The target is a predicted ATPase from bacteria, and the sequence shown may be one domain of a longer protein. It carries a glycine-rich P-loop, a motif widely used to bind nucleotides. The binder is a nanobody, a single antibody domain that reaches its target mainly through three loops: CDR1, CDR2 and CDR3. Everything said here about structure or binding is computed from models, not measured, so each effect is a prediction.

Target sequence: MQQHIQNNFIILTGGPGSGKTSLISALGQRGYATSTEAGRAIIRHHQIVDGPALPWKDPAIFAELMLSWEMRSYDSAAESADLVFFDRGVPDIVGYLELSGLEVPAHVRKASGIFRYNPTVFILPPWSEIFTQDTERKQTLEEAERTFHAMVSAYSDCGYALVEVPRVPISERVAFLIETIGAVT

Starting binder sequence: QVQLQESGGGLVQPGGSLRLSCAASGRTLSHYDTSWFRQAPGKEREFVAVADHNLIEIFYADSVQGRFTVSRDDAKNTVYLQMNSLKPEDTAVYYCAIDNDEDDMFARPYWGQGTQVTVSA

Structure prediction before any mutation:
Amino acid sequence: MQQHIQNNFIILTGGPGSGKTSLISALGQRGYATSTEAGRAIIRHHQIVDGPALPWKDPAIFAELMLSWEMRSYDSAAESADLVFFDRGVPDIVGYLELSGLEVPAHVRKASGIFRYNPTVFILPPWSEIFTQDTERKQTLEEAERTFHAMVSAYSDCGYALVEVPRVPISERVAFLIETIGAVT
Amino acid sequence: QVQLQESGGGLVQPGGSLRLSCAASGRTLSHYDTSWFRQAPGKEREFVAVADHNLIEIFYADSVQGRFTVSRDDAKNTVYLQMNSLKPEDTAVYYCAIDNDEDDMFARPYWGQGTQVTVSA
């Protein structure tokens, strides 16, 4: 089995309500290379063409398209030795399938073993202060926590070490990432 | 909390017009992509239109292209679907939707309750 091990590929993962999108944006604004997650684009495209690859329609086909997109993004980023921050990675697709109550196909598990990132993965926990006390927001926080734990499980099972990103302002989160990456490289 | 309320449906003759409204609370619509779907009796929910948050990229289903138009009133936090030259095959329950705040693989639409449009001779 051939592995694509890229120590310069830094994963950011976590559930909703964690500030991951803002952190990726802040890294990009500071000139770091980033790789975006494919899920929203796939959803928009399949809505427009009446396609089946929607999480609420056919989550298995949706996951296959996410896998293809992530492997392509990985290969494109591997053309440079520069530090690249990934908004999720192949193990997130494992976590997605498990959270959806689906079997993880053998080729998805194989991809998670071949397409390797820095062994240290950053995970962003949900911020309870982002959510209000109303019933809908309480359910959203519970979903965010379940997603967070699913990603912890998926990445740990794939052999990564997870480091929690502290709940601090964006500039301090960026500093934390850079300092921690410097300590492990 | 996100709540979407569609209104403006009703009974109309072929060739007629209706304007559907989707009023939102808990979210500012100008920050989200918005979409319209419809579901006829015994059929699956089908795509009608999607508009990006700036209303620059707007896509319509082939069956409604040129007859339906999406717009938004930011002061009322309301998106509209103007439906012209209505046909019997436009008869359906119409739903508006927005994506949740997270723009990733866990995105889920917030749906409204729907409003009935009936086009009959």

Residues are numbered sequentially along each chain. The target's site combines helical residues, among them Arg40, Ile43, Arg44, Gln47, Phe62, Met66, Tyr96 and Leu99, with loop residues such as Pro16, Glu37, Trp56 and Arg88. It therefore offers positive charge, greasy surface and an exposed aromatic ring close together. In the starting model, binder CDR3 does most of the work. Its Asp99 and Asp103 form salt bridges with target Arg40, Asp104 pairs with Lys20 and Arg88, Met105 and Phe106 cover the greasy patch, and Pro109 rests on Trp56. Asp33 in CDR1 also pairs with Arg40 and Arg44, while framework Phe37 and Phe47 lie against Gln47.

The first step tests Asp104 to Leu in CDR3. As a result of this substitution, predicted affinity toward the target is lost, and the running best stays as it is. Asp104 forms salt bridges with target Lys20 and Arg88 and touches Glu37. The model finds no dependable placement for Leu104, so its new contacts cannot be read. Leu is uncharged and cannot form those salt bridges, which may contribute to the loss.

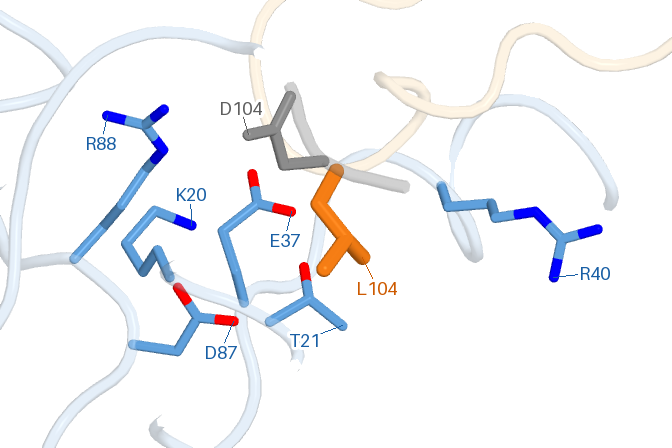
Asp104 to Leu, laid onto the earlier design's pose, near target Lys20, Glu37, Arg40 and Arg88; the old side chain is gray, the new one orange and the target blue. In every panel, a dashed line is a polar contact in that particular model; the text follows the consensus of the predictions, so the two can differ.

The second step puts a different residue at the same position, Asp104 to Pro. Incorporating it is predicted not to alter affinity, so it is not carried forward. Pro104 also gives up the salt bridges, but it rests against target Glu37, Gly39 and Arg40, while neighboring Asp103 picks up a salt bridge with Arg88. Losing the charge at 104 is evidently not decisive by itself; the new contacts may compensate.

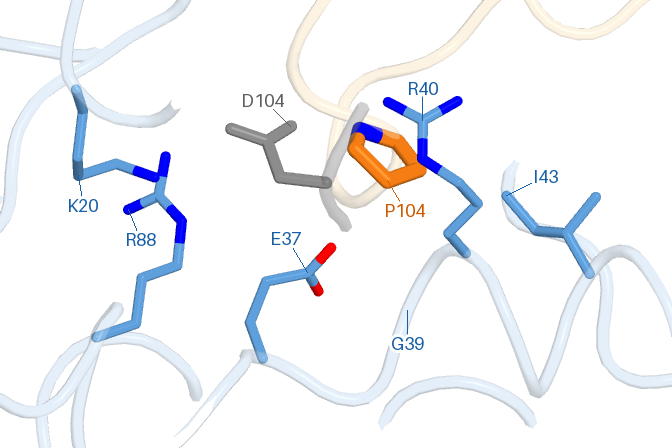
Asp104 to Pro, with target Glu37, Gly39, Arg40 and Arg88.

The third step pairs Asp103 to Glu with Asp104 to Asn. Applied to the running best, the pair is predicted to disfavor binding, and it is dropped. Asp103 starts in a salt bridge with target Arg40, and Asp104 in its bridges with Lys20 and Arg88. Neither new side chain settles into a trustworthy position. Glu keeps the charge on a longer side chain and Asn removes it, but nothing here separates their effects.

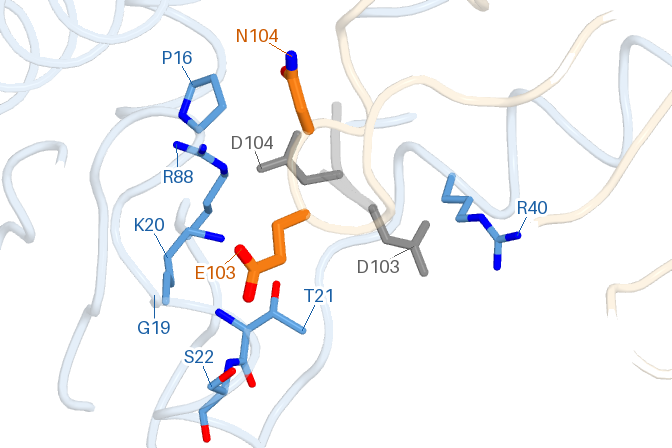
Asp103 to Glu and Asp104 to Asn, laid onto the earlier design's pose, near target Pro16, Lys20, Arg40 and Arg88.

The fourth step combines Val50 to Gln in CDR2 with Met105 to Asn in CDR3. The double variant is likely to bind the target about as well as the running best, which is kept. Gln50 still touches target Ile48 and adds Arg44. Met105 spans Glu37, Phe62, Met66, Arg88, Asp92 and Tyr96, whereas Asn105 trades most of that greasy contact for hydrogen bonds to Lys20, Glu37 and Arg88. The whole pose shifts, and Asp33 loses its salt bridge with Arg40. Polar bonds may be offsetting the lost greasy contact.

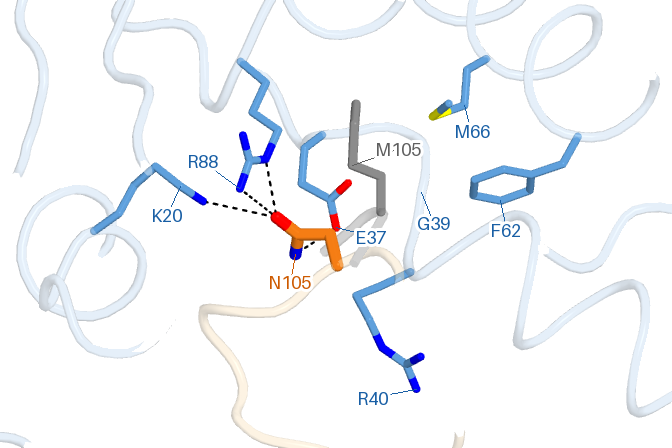
Met105 to Asn, with target Lys20, Glu37, Phe62, Met66 and Arg88.

The fifth step returns to position 105 with Met105 to Tyr. Predicted affinity for the target after this substitution: reduced. The running best stands. Met105 fills the patch around target Phe62, Met66 and Tyr96, but Tyr105 has no reliable placement in the model. Tyr is bulkier than Met, so it may simply fit poorly, though the contacts cannot confirm this.

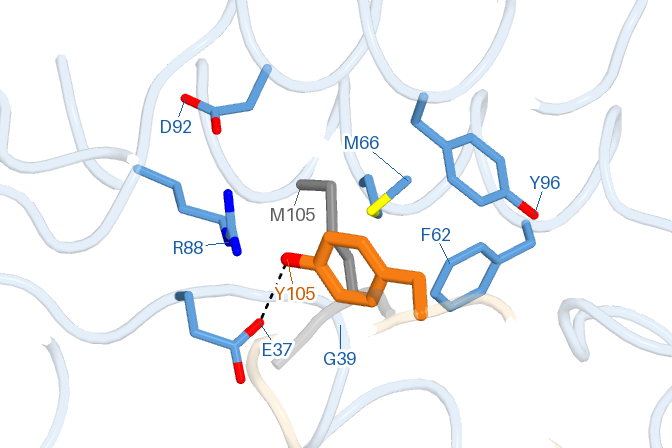
Met105 to Tyr, near target Glu37, Phe62, Met66, Arg88 and Tyr96.

The sixth step is Pro109 to Gln, near the end of CDR3. As a result of this substitution, predicted affinity toward the target is gained, and Gln109 is carried forward. Pro109 only rests against target Trp56; Gln109 keeps that contact and adds a hydrogen bond to the same residue. That extra bond, which a proline side chain cannot make, is the likeliest reason. Asp103 now bridges to Arg88, while Met105 gives up its contacts with Glu37 and Phe62.

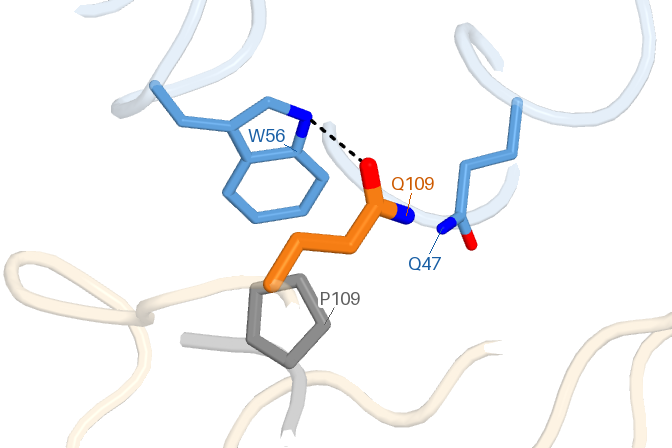
Pro109 to Gln, with target Gln47 and Trp56.

The seventh step joins Asp103 to Asn with Asp104 to Pro. Incorporating the pair is predicted to boost affinity, and both enter the running best. Asn103 stays against target Pro16 and replaces a salt bridge to Arg88 with a hydrogen bond. Asp104 also bridges to Arg88 but sits close to Glu37, which carries the same negative charge; Pro104 keeps the contacts with Gly39 and Arg40. Relief of that repulsion may help, though the two substitutions are not separated here.

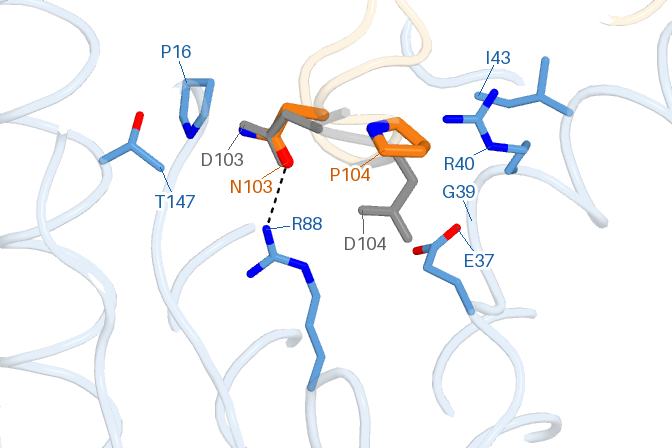
Asp103 to Asn and Asp104 to Pro, with target Pro16, Glu37, Gly39, Arg40 and Arg88.

The eighth step changes CDR1, with His31 to Thr and Asp33 to Pro. Applied to the running best, the pair is predicted to disfavor binding strongly, and it is rejected. His31 has no steady contact with the target, while Asp33 holds a salt bridge with Arg40. Neither replacement is placed with any certainty. Pro33 has no charge to offer Arg40, a plausible part of the cause, although the shifted pose of the fourth step gave up the same bridge without a predicted penalty.

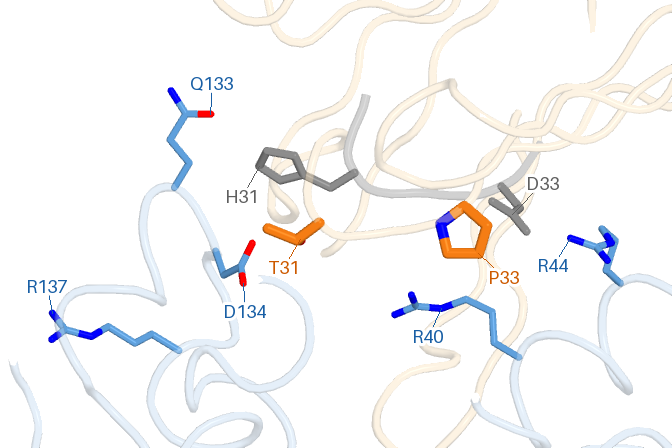
His31 to Thr and Asp33 to Pro, near target Arg40, Arg44, Asp134 and Arg137.

The ninth step takes Glu57 to Asp in CDR2 together with Asp101 to Gly in CDR3. The double variant is likely to bind the target more avidly than the running best, and it takes that place. Asp57 keeps the salt bridge with target Arg44 and lies against it as well. Asp101 has a salt bridge and a backbone hydrogen bond with Arg40, of which Gly101 retains only marginal contact with Arg40 and Ile43. On contacts alone, the gain is not explained.

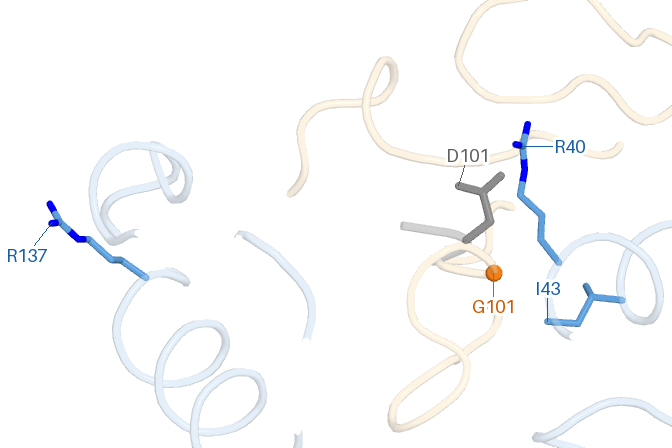
Asp101 to Gly, with target Arg40, Ile43 and Arg137.

The tenth step is Asp99 to Tyr in CDR3. Predicted affinity for the target after this substitution: improved. Tyr99 is carried forward. Asp99 now touches only Trp56, whereas Tyr99 reaches Ile43, Gln47 and Trp56 and hydrogen-bonds to Gln47. An aromatic ring with a polar hydroxyl suits this mixed surface, a likely reason for the gain. Phe37 and Phe47 also meet Gln47 again, although Arg108 loses a salt bridge with Glu143.

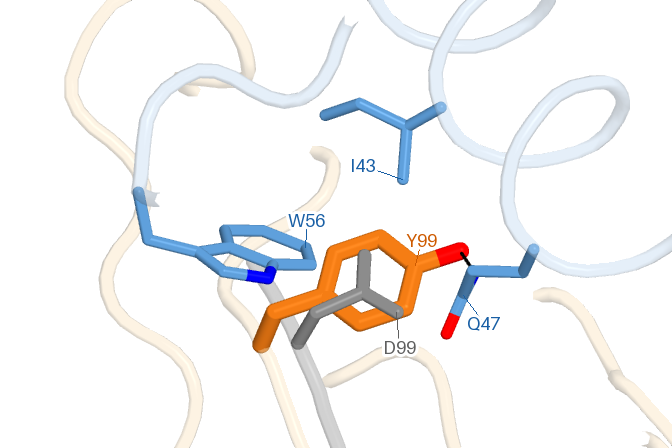
Asp99 to Tyr, with target Ile43, Gln47 and Trp56.

The eleventh step pairs Asn100 to Asp with Arg108 to Lys, both in CDR3. As a result of these substitutions, predicted affinity toward the target is neither gained nor lost, and the running best is retained. Asn100 makes no steady contact, and Asp100 only grazes target Pro16. Arg108 brushes Trp56 and Glu143; Lys108, which keeps the positive charge, brushes Trp56 alone. With so little contact at stake, a flat result is unsurprising.

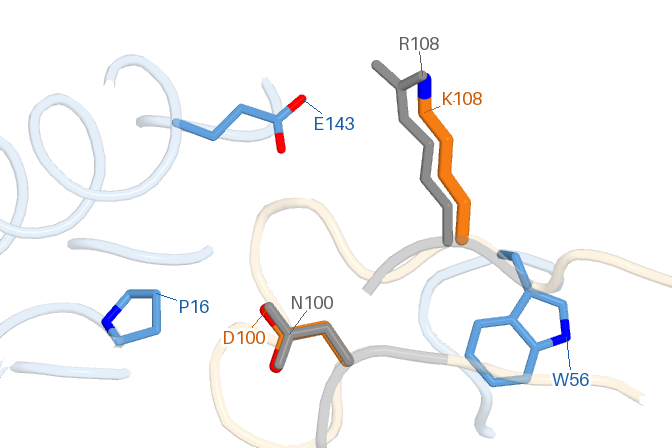
Asn100 to Asp and Arg108 to Lys, near target Pro16, Trp56 and Glu143.

The twelfth step combines Tyr99 to Leu with Gln109 to Glu. Incorporating the pair is predicted to reduce affinity greatly, so neither is kept. Leu99 still touches target Gln47 and Trp56 but loses Ile43 and the hydrogen bond to Gln47, which its side chain cannot make. Glu109 preserves both the contact and the hydrogen bond with Trp56. The visible damage therefore lies mostly around position 99, though the pair leaves the blame unproven.

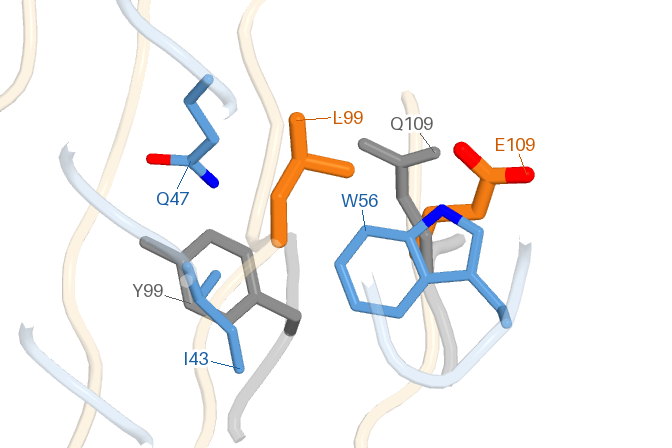
Tyr99 to Leu and Gln109 to Glu, with target Ile43, Gln47 and Trp56.

The thirteenth step joins His53 to Asn in CDR2 with Phe106 to Gly in CDR3. Applied to the running best, the pair is predicted to be binding-neutral and is set aside. His53 scarcely meets target Arg40, while Asn53 hydrogen-bonds to it. Phe106 covers Tyr96, Leu99 and Thr147; Gly106, lacking a side chain, has no steady contact. The new bond may offset part of that loss.

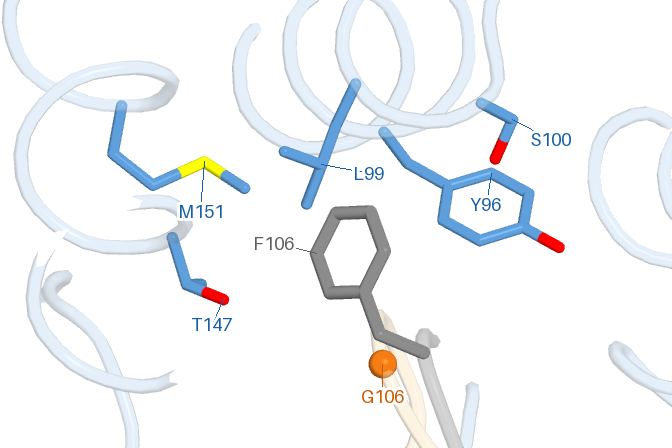
Phe106 to Gly, near target Tyr96, Leu99, Thr147 and Met151.

The fourteenth step pairs Val50 to Trp with Tyr99 to Ile. The double variant is likely to bind the target less avidly than the running best, which remains. Trp50 keeps contact with target Arg44 and adds Arg40. Ile99 holds on to Ile43 and Trp56 but loses Gln47 entirely, and Glu102 loses its salt bridge with Arg40. Ile's inability to hydrogen-bond with Gln47 is a reasonable suspect, but Trp50 could share the blame.

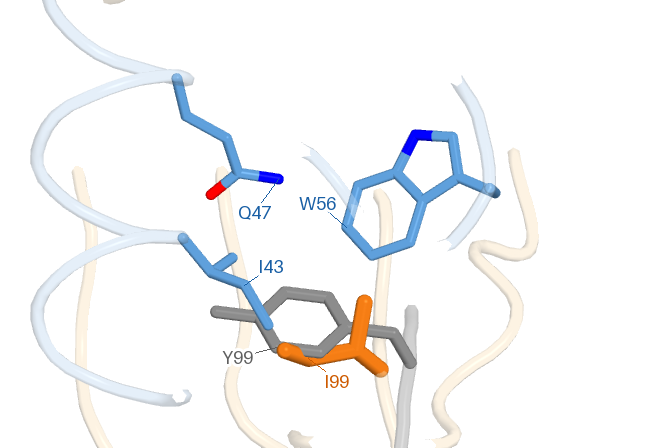
Tyr99 to Ile, with target Ile43, Gln47 and Trp56.

The fifteenth step takes His53 to Asp with Pro104 to Thr. Predicted affinity for the target after these substitutions: unchanged. The running best is not replaced. Asp53 gains a salt bridge with target Arg40, as opposite charges allow. Thr104 stays on Gly39 but exchanges Arg40 for Ile43 and Phe62. The added bridge brings no predicted advantage in this pairing, and the contacts do not show why.

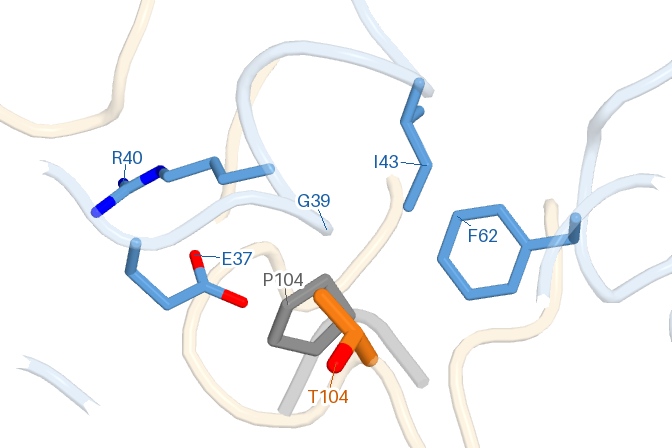
Pro104 to Thr, with target Glu37, Gly39, Arg40, Ile43 and Phe62.

The sixteenth step combines Gly26 to His in CDR1 with Met105 to Ser in CDR3. As a result of these substitutions, predicted affinity toward the target is neither gained nor lost, and neither is adopted. Position 26 only skims target Glu136 before and after. Met105 touches Phe62, Met66, Arg88 and Tyr96; the smaller Ser105 touches Tyr96 and Leu99. Glu102 gives up its salt bridge with Arg40, but Arg108 gains one with Glu143, which may help balance the account.

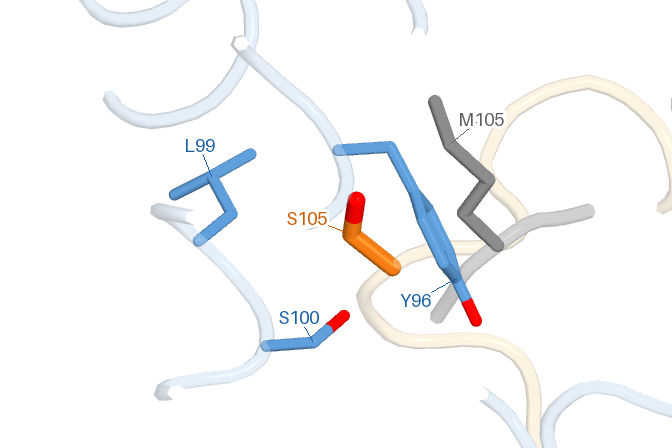
Met105 to Ser, with the old binder laid onto the new pose, near target Tyr96, Leu99 and Ser100.

The seventeenth step pairs Glu102 to Trp with Pro104 to Gln. Incorporating the pair is predicted not to alter affinity, so the running best holds. Glu102 hydrogen-bonds to target Thr21 and bridges to Arg40; Trp102 instead lies against Pro16 and Thr140. Gln104 keeps Gly39, loses Arg40 and gains a hydrogen bond to Glu37. Polar and greasy contacts appear to trade evenly here.

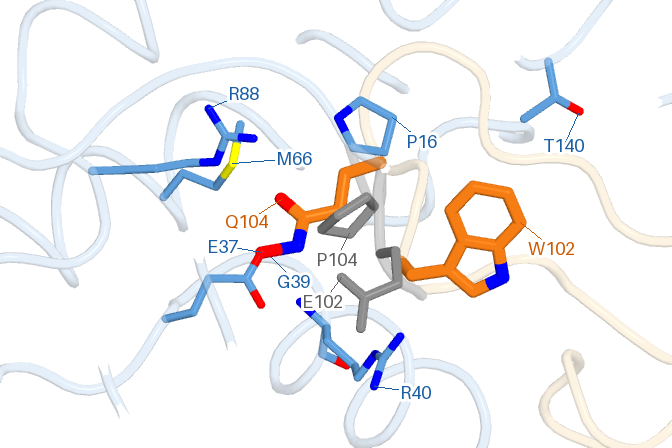
Glu102 to Trp and Pro104 to Gln, with target Pro16, Glu37, Gly39, Arg40 and Thr140.

The eighteenth step joins Tyr99 to Leu with Phe106 to Tyr. Applied to the running best, the pair is predicted to disfavor binding severely, and it is discarded. Leu99 again loses the hydrogen bond to target Gln47, and Ser35 and Phe37 lose their contacts with that residue too. Tyr106 keeps Leu99 of the target but swaps Tyr96 and Thr147 for Glu143. The weakened hold on Gln47 is the likeliest cause, though Tyr106 may contribute.

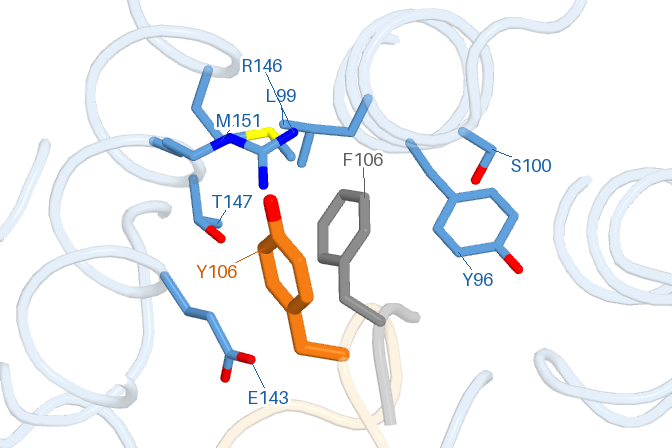
Phe106 to Tyr, near target Tyr96, Leu99, Glu143, Thr147 and Met151.

The overall best is thus the design that emerged from the tenth step. It carries Asp57, Tyr99, Gly101, Asn103, Pro104 and Gln109, and it is predicted to bind far better than the starting binder.

Final binder sequence: QVQLQESGGGLVQPGGSLRLSCAASGRTLSHYDTSWFRQAPGKEREFVAVADHNLIDIFYADSVQGRFTVSRDDAKNTVYLQMNSLKPEDTAVYYCAIYNGENPMFARQYWGQGTQVTVSA

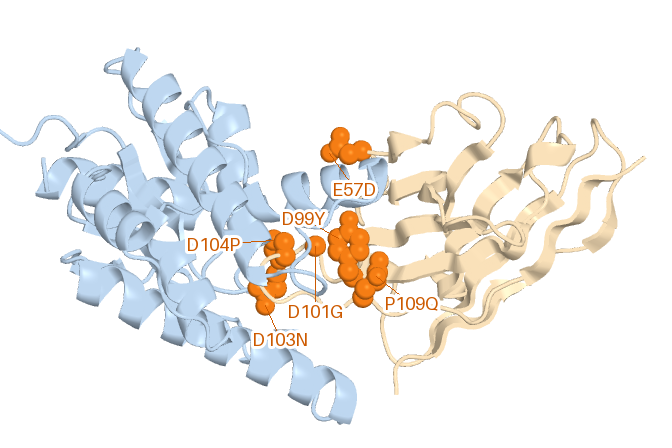
The whole final complex, with the target pale blue, the binder pale orange and the side chains that differ from the start shown as orange spheres.

For this target, the predictions favor a CDR3 that matches each part of the site with its own chemistry. Position 99 wants an aromatic side chain that can also hydrogen-bond: Tyr meets target Ile43, Gln47 and Trp56, and every pair that replaces it with Leu or Ile is predicted to lose affinity. Position 109 favors Gln, which both touches and hydrogen-bonds to Trp56. At 103 and 104, Asn and Pro do well together near Pro16, Gly39 and Arg40. Thr or Gln at 104 is tolerated in pairs, while Leu fared worse in the starting design.

Position 105 suits Met against the greasy patch; smaller Asn and Ser hold level in pairs, but bulky Tyr is best avoided. Phe106 covers the same patch, yet the level result with Gly106 means it cannot be called essential. Around Arg40, acids at 33 and 102 supply fitting charge, and losing Asp33 to Pro is a risk, though that test also changed His31. More charge is not automatically better: Gly101 arrived with a predicted gain, and the extra salt bridge from Asp53 brought none.